The target is a MerR family transcriptional regulator from Paenibacillus albiflavus.

Target sequence: MGKEMDQMRIGEFICKAGATKDTIRHYEDLGLIQSKQANGTRRYTDKHLEDYEVIQELKGYGLKLKDIQLIFAMKNNYGCGNSELIKEAHDSLKLQLDVLSKEEEELRNRRIKLEELVRSMHELHN

Starting nanobody, numbered sequentially along the chain: QVQLVESGGGLVQAEGSLRLSCLVSGDFSFVLFMGWYRQAPGKQREFVARISRSGRIKYADSVRGRFTISKDNSKKTLYLQMGSLQPEDTAVYYCRLGLILDYWGQGTQVTVSS

Modelled complex:
Amino acid sequence: MGKEMDQMRIGEFICKAGATKDTIRHYEDLGLIQSKQANGTRRYTDKHLEDYEVIQELKGYGLKLKDIQLIFAMKNNYGCGNSELIKEAHDSLKLQLDVLSKEEEELRNRRIKLEELVRSMHELHN
Amino acid sequence: QVQLVESGGGLVQAEGSLRLSCLVSGDFSFVLFMGWYRQAPGKQREFVARISRSGRIKYADSVRGRFTISKDNSKKTLYLQMGSLQPEDTAVYYCRLGLILDYWGQGTQVTVSS
Repeated sequence: MGKEMDQMRIGEFICKAGATKDTIRHYEDLGLIQSKQANGTRRYTDKHLEDYEVIQELKGYGLKLKDIQLIFAMKNNYGCGNSELIKEAHDSLKLQLDVLSKEEEELRNRRIKLEELVRSMHELHN
Repeated sequence: QVQLVESGGGLVQAEGSLRLSCLVSGDFSFVLFMGWYRQAPGKQREFVARISRSGRIKYADSVRGRFTISKDNSKKTLYLQMGSLQPEDTAVYYCRLGLILDYWGQGTQVTVSS
């Protein structure tokens, strides 16, 4: 009998994800990863790896776990026609994009000012 | 609306090479990952390779070292360079984009003869 789906126990899963057990348990508590039960043990699939990678990508953009939970709530309710949830998720992502754009500009400006100061100090010694 | 078109499949001898392409059309500004999956006759669809928006790459163990995933954002194209092909790599290869909603291509056949 062939394998119907690719299943992993927690040890293999955290190894492939590059995660800690505590992190995965935390995400399970938050409903971001919903492992399956098989014979009294938790089982994980490639879909759970994808979800973990999505979580890590969104964290890398500066989203808080609360915002990530909103996005996953929208994803988990796909097919329910909840346009308000989709709009809320889109607005949250757009706000974070605006925040990052402003931070990028501020950082650029700070770098330029420091470069000018460094140049000025160099000229004093020459 | 997003649409995916795979190309580059075909018949190849064992130990040969192929390059698959996946052209993405439509608005995909929020794509979080892109990937390749495959399905051999009578088997479940399985993961092959994935690249995240930030450039993190993952491979299935069965293809690591032989396949290379890459993307060209300016051409809106995902690639899979397949080397050292074996008959076991024979499958329909699917392109997938991971947004909030999942997008799949129609697939391209890769057949590796012994």

All structures and binding outcomes here are predictions from modelled complexes, and none was measured.

## Mutant 1: positions 32 and 33

With arginine in place of Leu32 and tyrosine in place of Phe33, both in the CDR1 loop, the nanobody was predicted to bind worse. Leu32 had rested against the target's Leu58, and Phe33 against its Glu50 and Val54. The mutant could not be placed reliably, so its contacts were unknown, but a charge and a hydroxyl may have suited this partly greasy surface poorly. The starting design remained the parent sequence, the best so far and the base for further changes.

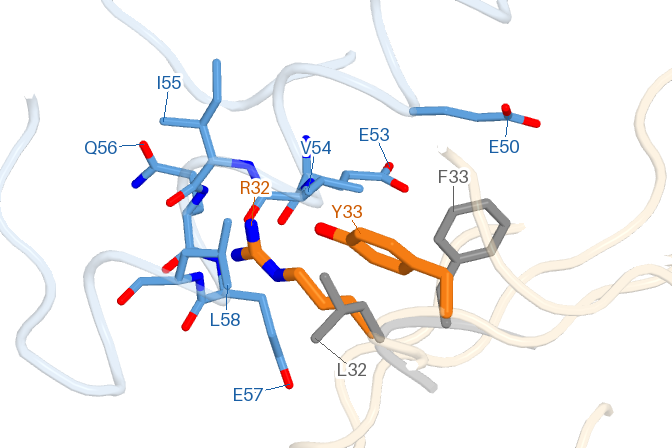
Arg32 and Tyr33 overlaid on the parent pose near target Glu50, Val54 and Leu58, with old side chains gray, new ones orange and target residues blue. These views use one predicted model apiece and draw its polar contacts as dashes; the text goes by what most predictions agree on, which may be fewer bonds.

## Mutant 2: positions 50 and 96

Computed binding went down with serine in place of Arg50 in CDR2 and phenylalanine in place of Arg96 in CDR3. Arg50 had formed salt bridges with Asp46, Glu50 and Glu53 along a target helix, and Arg96 had also paired with Glu50. No dependable pose emerged, plausibly because this acidic stretch had lost positive partners.

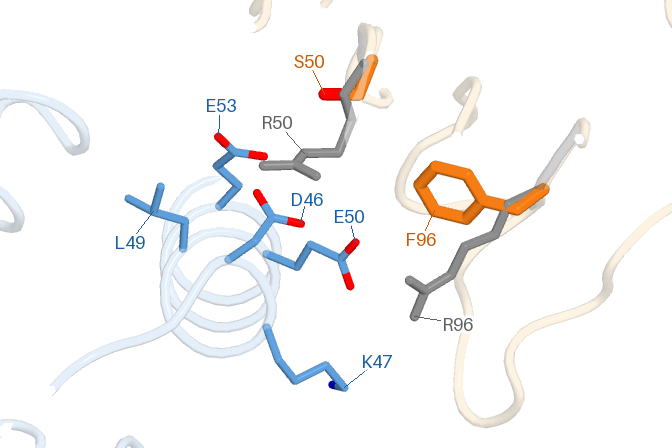
Ser50 and Phe96 overlaid on the parent pose beside target Asp46, Lys47, Glu50 and Glu53.

## Mutant 3: positions 50 and 102

Serine in place of Arg50, now with tyrosine in place of Asp102 in CDR3, was disfavored by the calculation. Asp102 had only grazed the target's Lys47, making the loss of Arg50's salt bridges the likelier cause. Without a trustworthy model of the complex, that remained an inference.

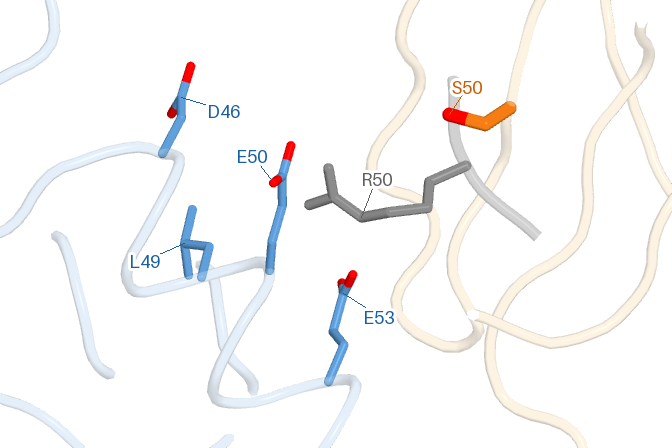
Serine in place of Arg50, with target Asp46, Glu50 and Glu53.

## Mutant 4: positions 32 and 53

The modelled interface deteriorated with arginine in place of Leu32 and isoleucine in place of Arg53 in CDR2. Arg53 had leaned on the target's Tyr61 and hydrogen-bonded to it, while its backbone bonded to Glu57. The mutant's placement was uncertain. Isoleucine has no side-chain hydrogen bond to offer, though a charge near the target's Leu58 could equally have been responsible.

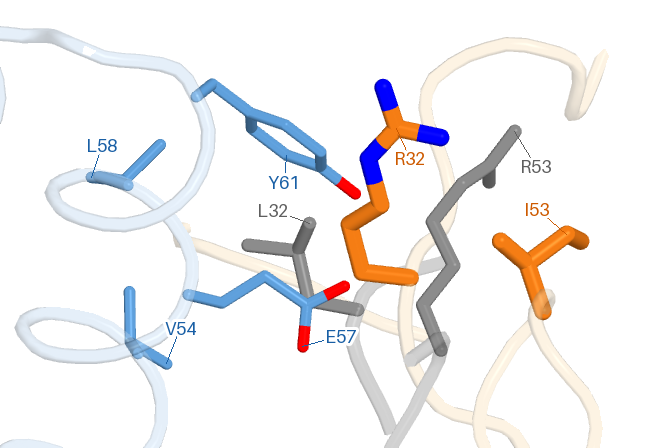
Arg32 and Ile53 in the binder, with target Val54, Glu57, Leu58 and Tyr61.

## Mutant 5: positions 56 and 58

Asparagine in place of Arg56 and threonine in place of Lys58, both in CDR2, were predicted to destabilize the complex. Arg56 had made a salt bridge to the target's Glu57, while Lys58 had lain against its Glu53 and hydrogen-bonded to the backbone of its Lys16. Shorter, neutral side chains probably lacked the reach and charge for this, and no clear binding mode appeared.

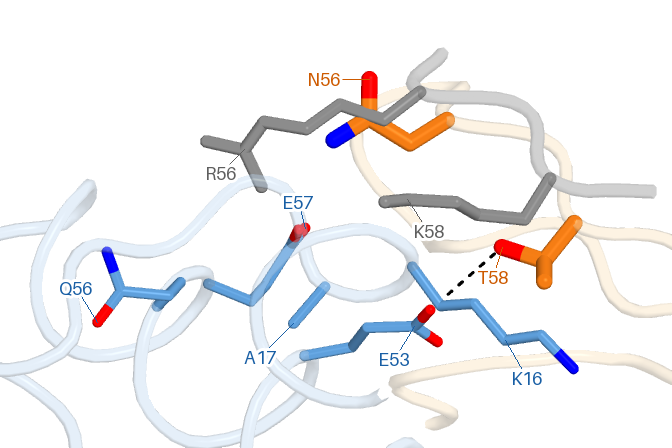
Asn56 and Thr58 in the binder, with target Lys16, Glu53 and Glu57.

## Mutant 6: positions 50 and 96

A mutant carrying lysine in place of Arg50 and tyrosine in place of Arg96 was predicted to bind worse. It gave no reliable contacts to compare. Lysine kept the charge, but its small amine may have spanned the target's acidic cluster less well than arginine's broad guanidinium group. Tyrosine also gave up the salt bridge to the target's Glu50.

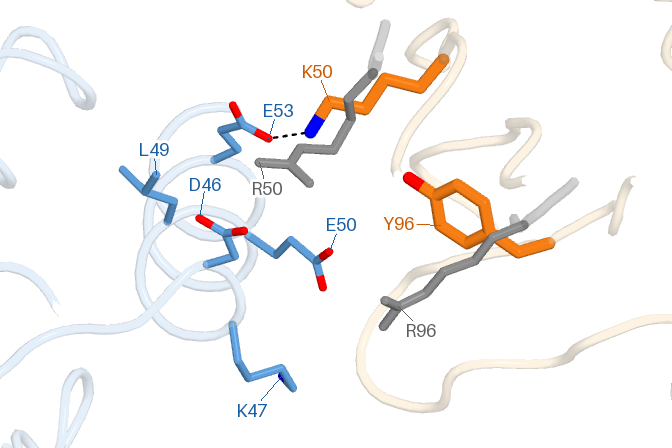
Lys50 and Tyr96 in the binder, with target Asp46, Lys47, Glu50 and Glu53.

## Mutant 7: positions 32 and 50

Proline in place of Leu32 and glutamate in place of Arg50 lowered computed binding. Glutamate put a negative charge where arginine had paired with the target's acids, so repulsion was a reasonable suspect. Proline may also have bent CDR1 away from the target's Leu58, but the pose was too uncertain to tell.

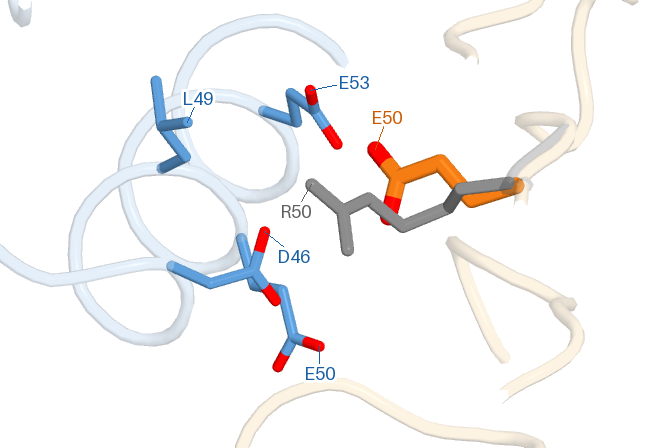
Glutamate in place of Arg50, overlaid on the parent pose near target Asp46, Glu50 and Glu53.

## Mutant 8: positions 33 and 102

Tyrosine in place of Phe33, paired with isoleucine in place of Asp102, was disfavored by the calculation. No convincing arrangement of the chains resulted. The added hydroxyl might have crowded the target's Glu50 and Val54, or losing the negative charge near its Lys47 might have mattered.

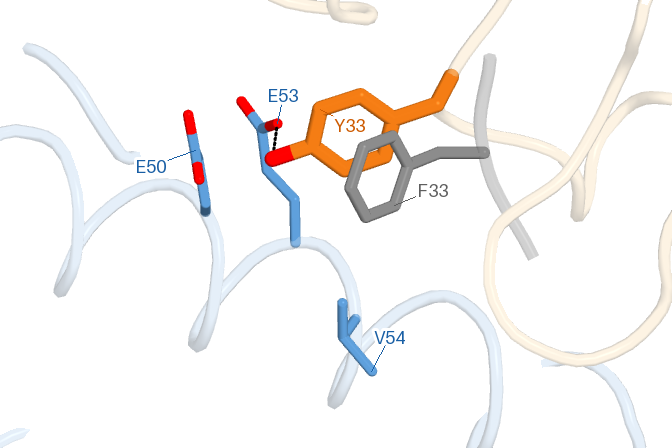
Tyrosine in place of Phe33, with target Glu50, Glu53 and Val54.

## Mutant 9: positions 50 and 102

With proline in place of Arg50 and asparagine in place of Asp102, the modelled interface deteriorated. Proline could not replace the salt bridges to the target's acidic helix and may have distorted the start of CDR2. Asparagine was the milder change, but its share was unknown, as was the mutant's binding position.

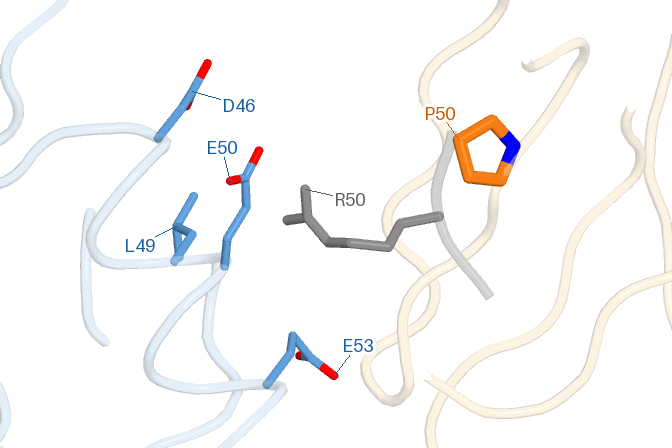
Proline in place of Arg50, with target Asp46, Glu50 and Glu53.

## Mutant 10: positions 50 and 56

Computed binding fell with lysine in place of Arg50 and asparagine in place of Arg56. Together these arginines had engaged target acids from Asp46 to Glu57, and weakening that network may explain why no credible pose was found. The parent sequence was still the starting design.

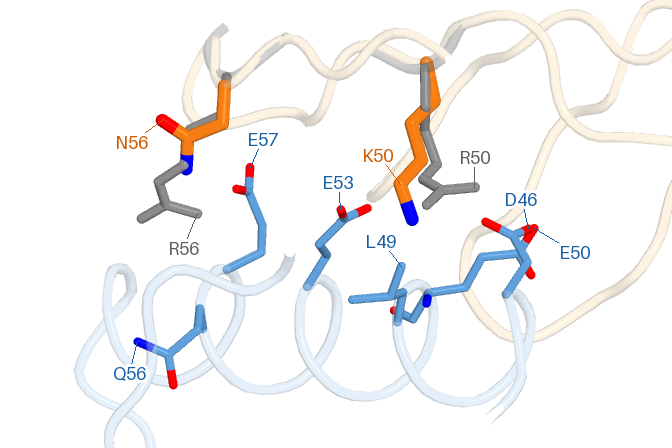
Lys50 and Asn56 overlaid on the parent pose beside target Asp46, Glu50, Glu53 and Glu57.

## Mutant 11: positions 33 and 101

Leucine in place of Phe33 and glycine in place of Leu101 in CDR3 improved the modelled interface, and this mutant became the parent sequence. Leu33 kept the packing against the target's Glu50 and Val54 and added Glu53. Gly101 gave up leucine's contact with the target's Tyr78 and only brushed its Cys80.

The nanobody also shifted. Arg56 gained a salt bridge to the target's Glu53, and Arg96 settled against its Glu50. Meanwhile Arg50 lost its bridges to target Asp46 and Glu53, and Arg53 its hydrogen bond to target Tyr61. Smaller side chains may have allowed a better overall seating, though this mixed exchange did not clearly explain the gain.

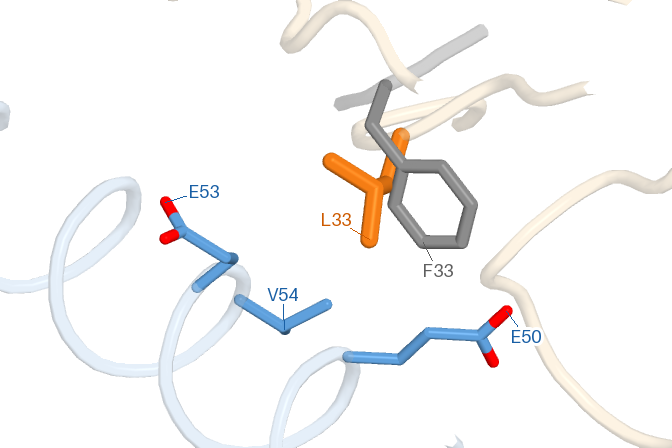
Leucine in place of Phe33, with target Glu50, Glu53 and Val54.

## Mutant 12: positions 53 and 96

With leucine in place of Arg53 and tyrosine in place of Arg96, the nanobody was predicted to bind far worse. Arg53 had by now been only skimming the target, whereas Arg96 had packed and formed a salt bridge with the target's Glu50. The mutant had no well-defined pose. Arg96 seemed the costlier loss, despite its closeness to the target's like-charged Lys47.

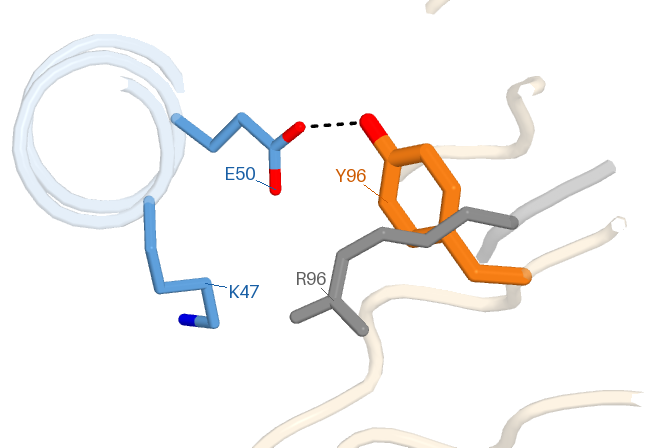
Tyrosine in place of Arg96, with target Lys47 and Glu50.

## Mutant 13: positions 56 and 96

Serine in place of Arg56 and glycine in place of Arg96 sent computed binding sharply down. These arginines had formed salt bridges to the target's Glu50, Glu53 and Glu57 between them. Neither replacement could do so, which probably contributed to the lack of a reliable complex.

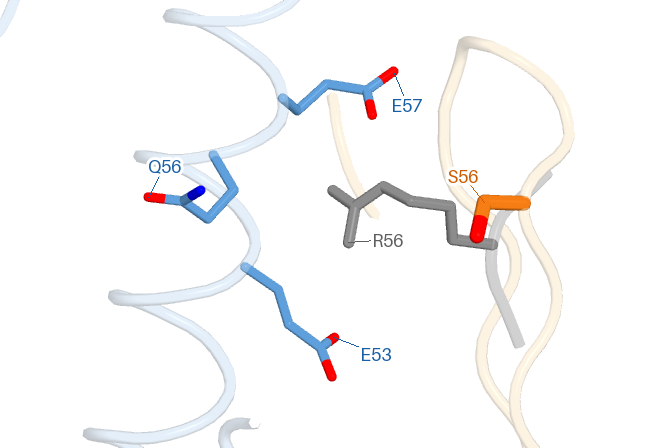
Serine in place of Arg56, with target Glu53, Gln56 and Glu57.

## Mutant 14: positions 98 and 99

In CDR3, valine in place of Gly98 and threonine in place of Leu99 were predicted to stabilize the complex, and both were carried forward. Glycine had made no lasting contact, but Val98 rested against the target's Glu50. Where Leu99 had hardly reached the target's Lys75, Thr99 hydrogen-bonded to it through its own backbone. These beta-branched residues may have steadied the loop in a useful shape.

Elsewhere, Arg50 regained its bridges to target Asp46 and Glu53, framework Tyr37 gained a hydrogen bond to Asp46, and Arg56 lost its bridge to Glu53.

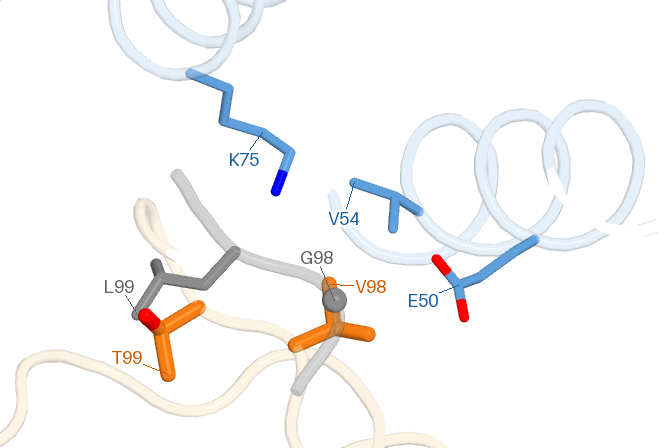
Val98 and Thr99 in the binder, with target Glu50, Val54 and Lys75.

## Mutant 15: positions 50 and 54

Lysine in place of Arg50, with aspartate in place of Ser54 in CDR2, was strongly disfavored by the calculation. Ser54 had hydrogen-bonded to the target's Glu57 through both backbone and side chain, and aspartate would probably repel that acid. Lysine may also have bridged the target's Asp46 and Glu53 poorly. The model was too uncertain to confirm either idea.

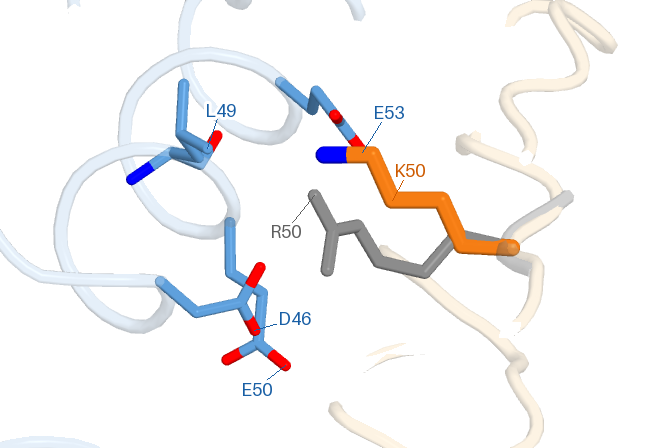
Lysine in place of Arg50, overlaid on the parent pose near target Asp46, Glu50 and Glu53.

## Mutant 16: positions 32 and 100

With phenylalanine in place of both Leu32 in CDR1 and Ile100 in CDR3, computed binding went up, giving a new parent sequence. Phe32 kept the contact with the target's Leu58 and extended to its Val54 and Ile71. Phe100 retained isoleucine's packing against target Met74, Lys75 and Tyr78 and also reached Ile71. The rings appeared to cover this hydrophobic patch more fully, although neither was tested alone. The binder's Lys58 also gained a hydrogen bond to the backbone of target Ala17, while Arg50 lost its bridge to target Glu53.

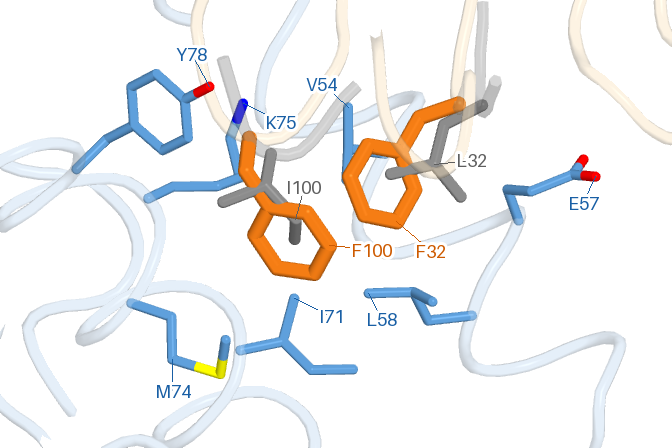
Phe32 and Phe100 in the binder, with target Val54, Leu58, Ile71, Met74 and Tyr78.

## Mutant 17: positions 56 and 100

Histidine in place of Arg56 and leucine in place of Phe100 were predicted to destabilize the complex. Arg56 had lain against the target's Gln56, but histidine found no steady partner. Leu100 held target Met74 and Tyr78 while losing Ile71 and Lys75, suggesting it filled the patch less well. The binder's Ser52 and Val98 also lost contacts, and new framework contacts near the target's N-terminus apparently did not compensate.

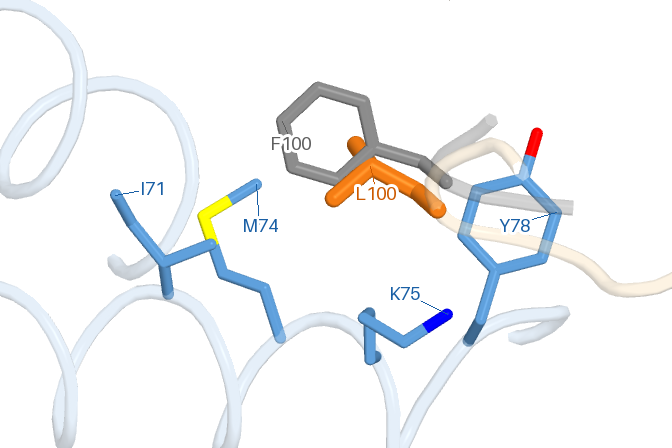
Leucine in place of Phe100, with target Ile71, Met74, Lys75 and Tyr78.

## Mutant 18: positions 32 and 100

With tryptophan in place of Phe32 and tyrosine in place of Phe100, the modelled interface deteriorated severely. Both rings lost the target's Ile71, and Tyr100 also lost Met74. Further away, the binder's Phe30, Tyr37 and Gln44 lost interactions with target Tyr61, Asp46 and Met5, respectively. The patch may have been too snug for a larger ring or too nonpolar for a hydroxyl.

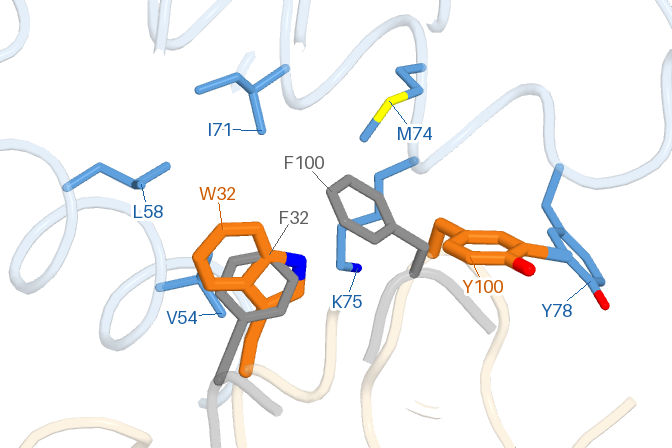
Trp32 and Tyr100 in the binder, with target Val54, Leu58, Ile71, Met74 and Tyr78.

## What this target wants

The best design was mutant 16, which carried Phe32, Leu33, Val98, Thr99, Phe100 and Gly101. It was predicted to bind far better than the starting nanobody, with a confidently modelled interface.

Final sequence: QVQLVESGGGLVQAEGSLRLSCLVSGDFSFVFLMGWYRQAPGKQREFVARISRSGRIKYADSVRGRFTISKDNSKKTLYLQMGSLQPEDTAVYYCRLVTFGDYWGQGTQVTVSS

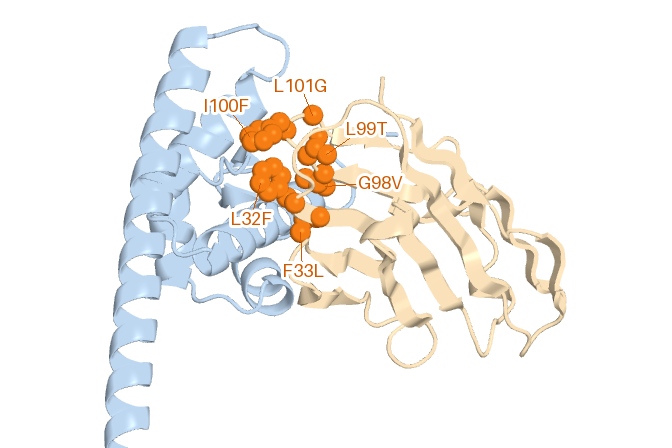
The final complex, with the target pale blue, the binder pale orange and side chains that differ from the start as orange spheres.

The predictions favored phenylalanine at binder positions 32 and 100, covering the target's hydrophobic patch of Val54, Leu58, Ile71, Met74 and Tyr78. They also favored leucine at 33 together with glycine at 101, and valine and threonine at 98 and 99, which engaged the target's Glu50 and Lys75.

Along the target's acidic helix, they favored positive charges and hydrogen-bond donors on the binder: Arg50 facing Asp46, Arg96 facing Glu50, Tyr37 bonding to both acids, Lys58 facing Glu53, and Ser52 and Ser54 holding Glu57.

Disfavored mutants replaced Arg50 (even with lysine), Arg56 or Arg96, or brought acids to positions 50 or 54. Others put arginine, proline or tryptophan at 32, tyrosine at 33, or leucine or tyrosine at 100. Because every mutant combined two changes, these preferences are inferences from pairs.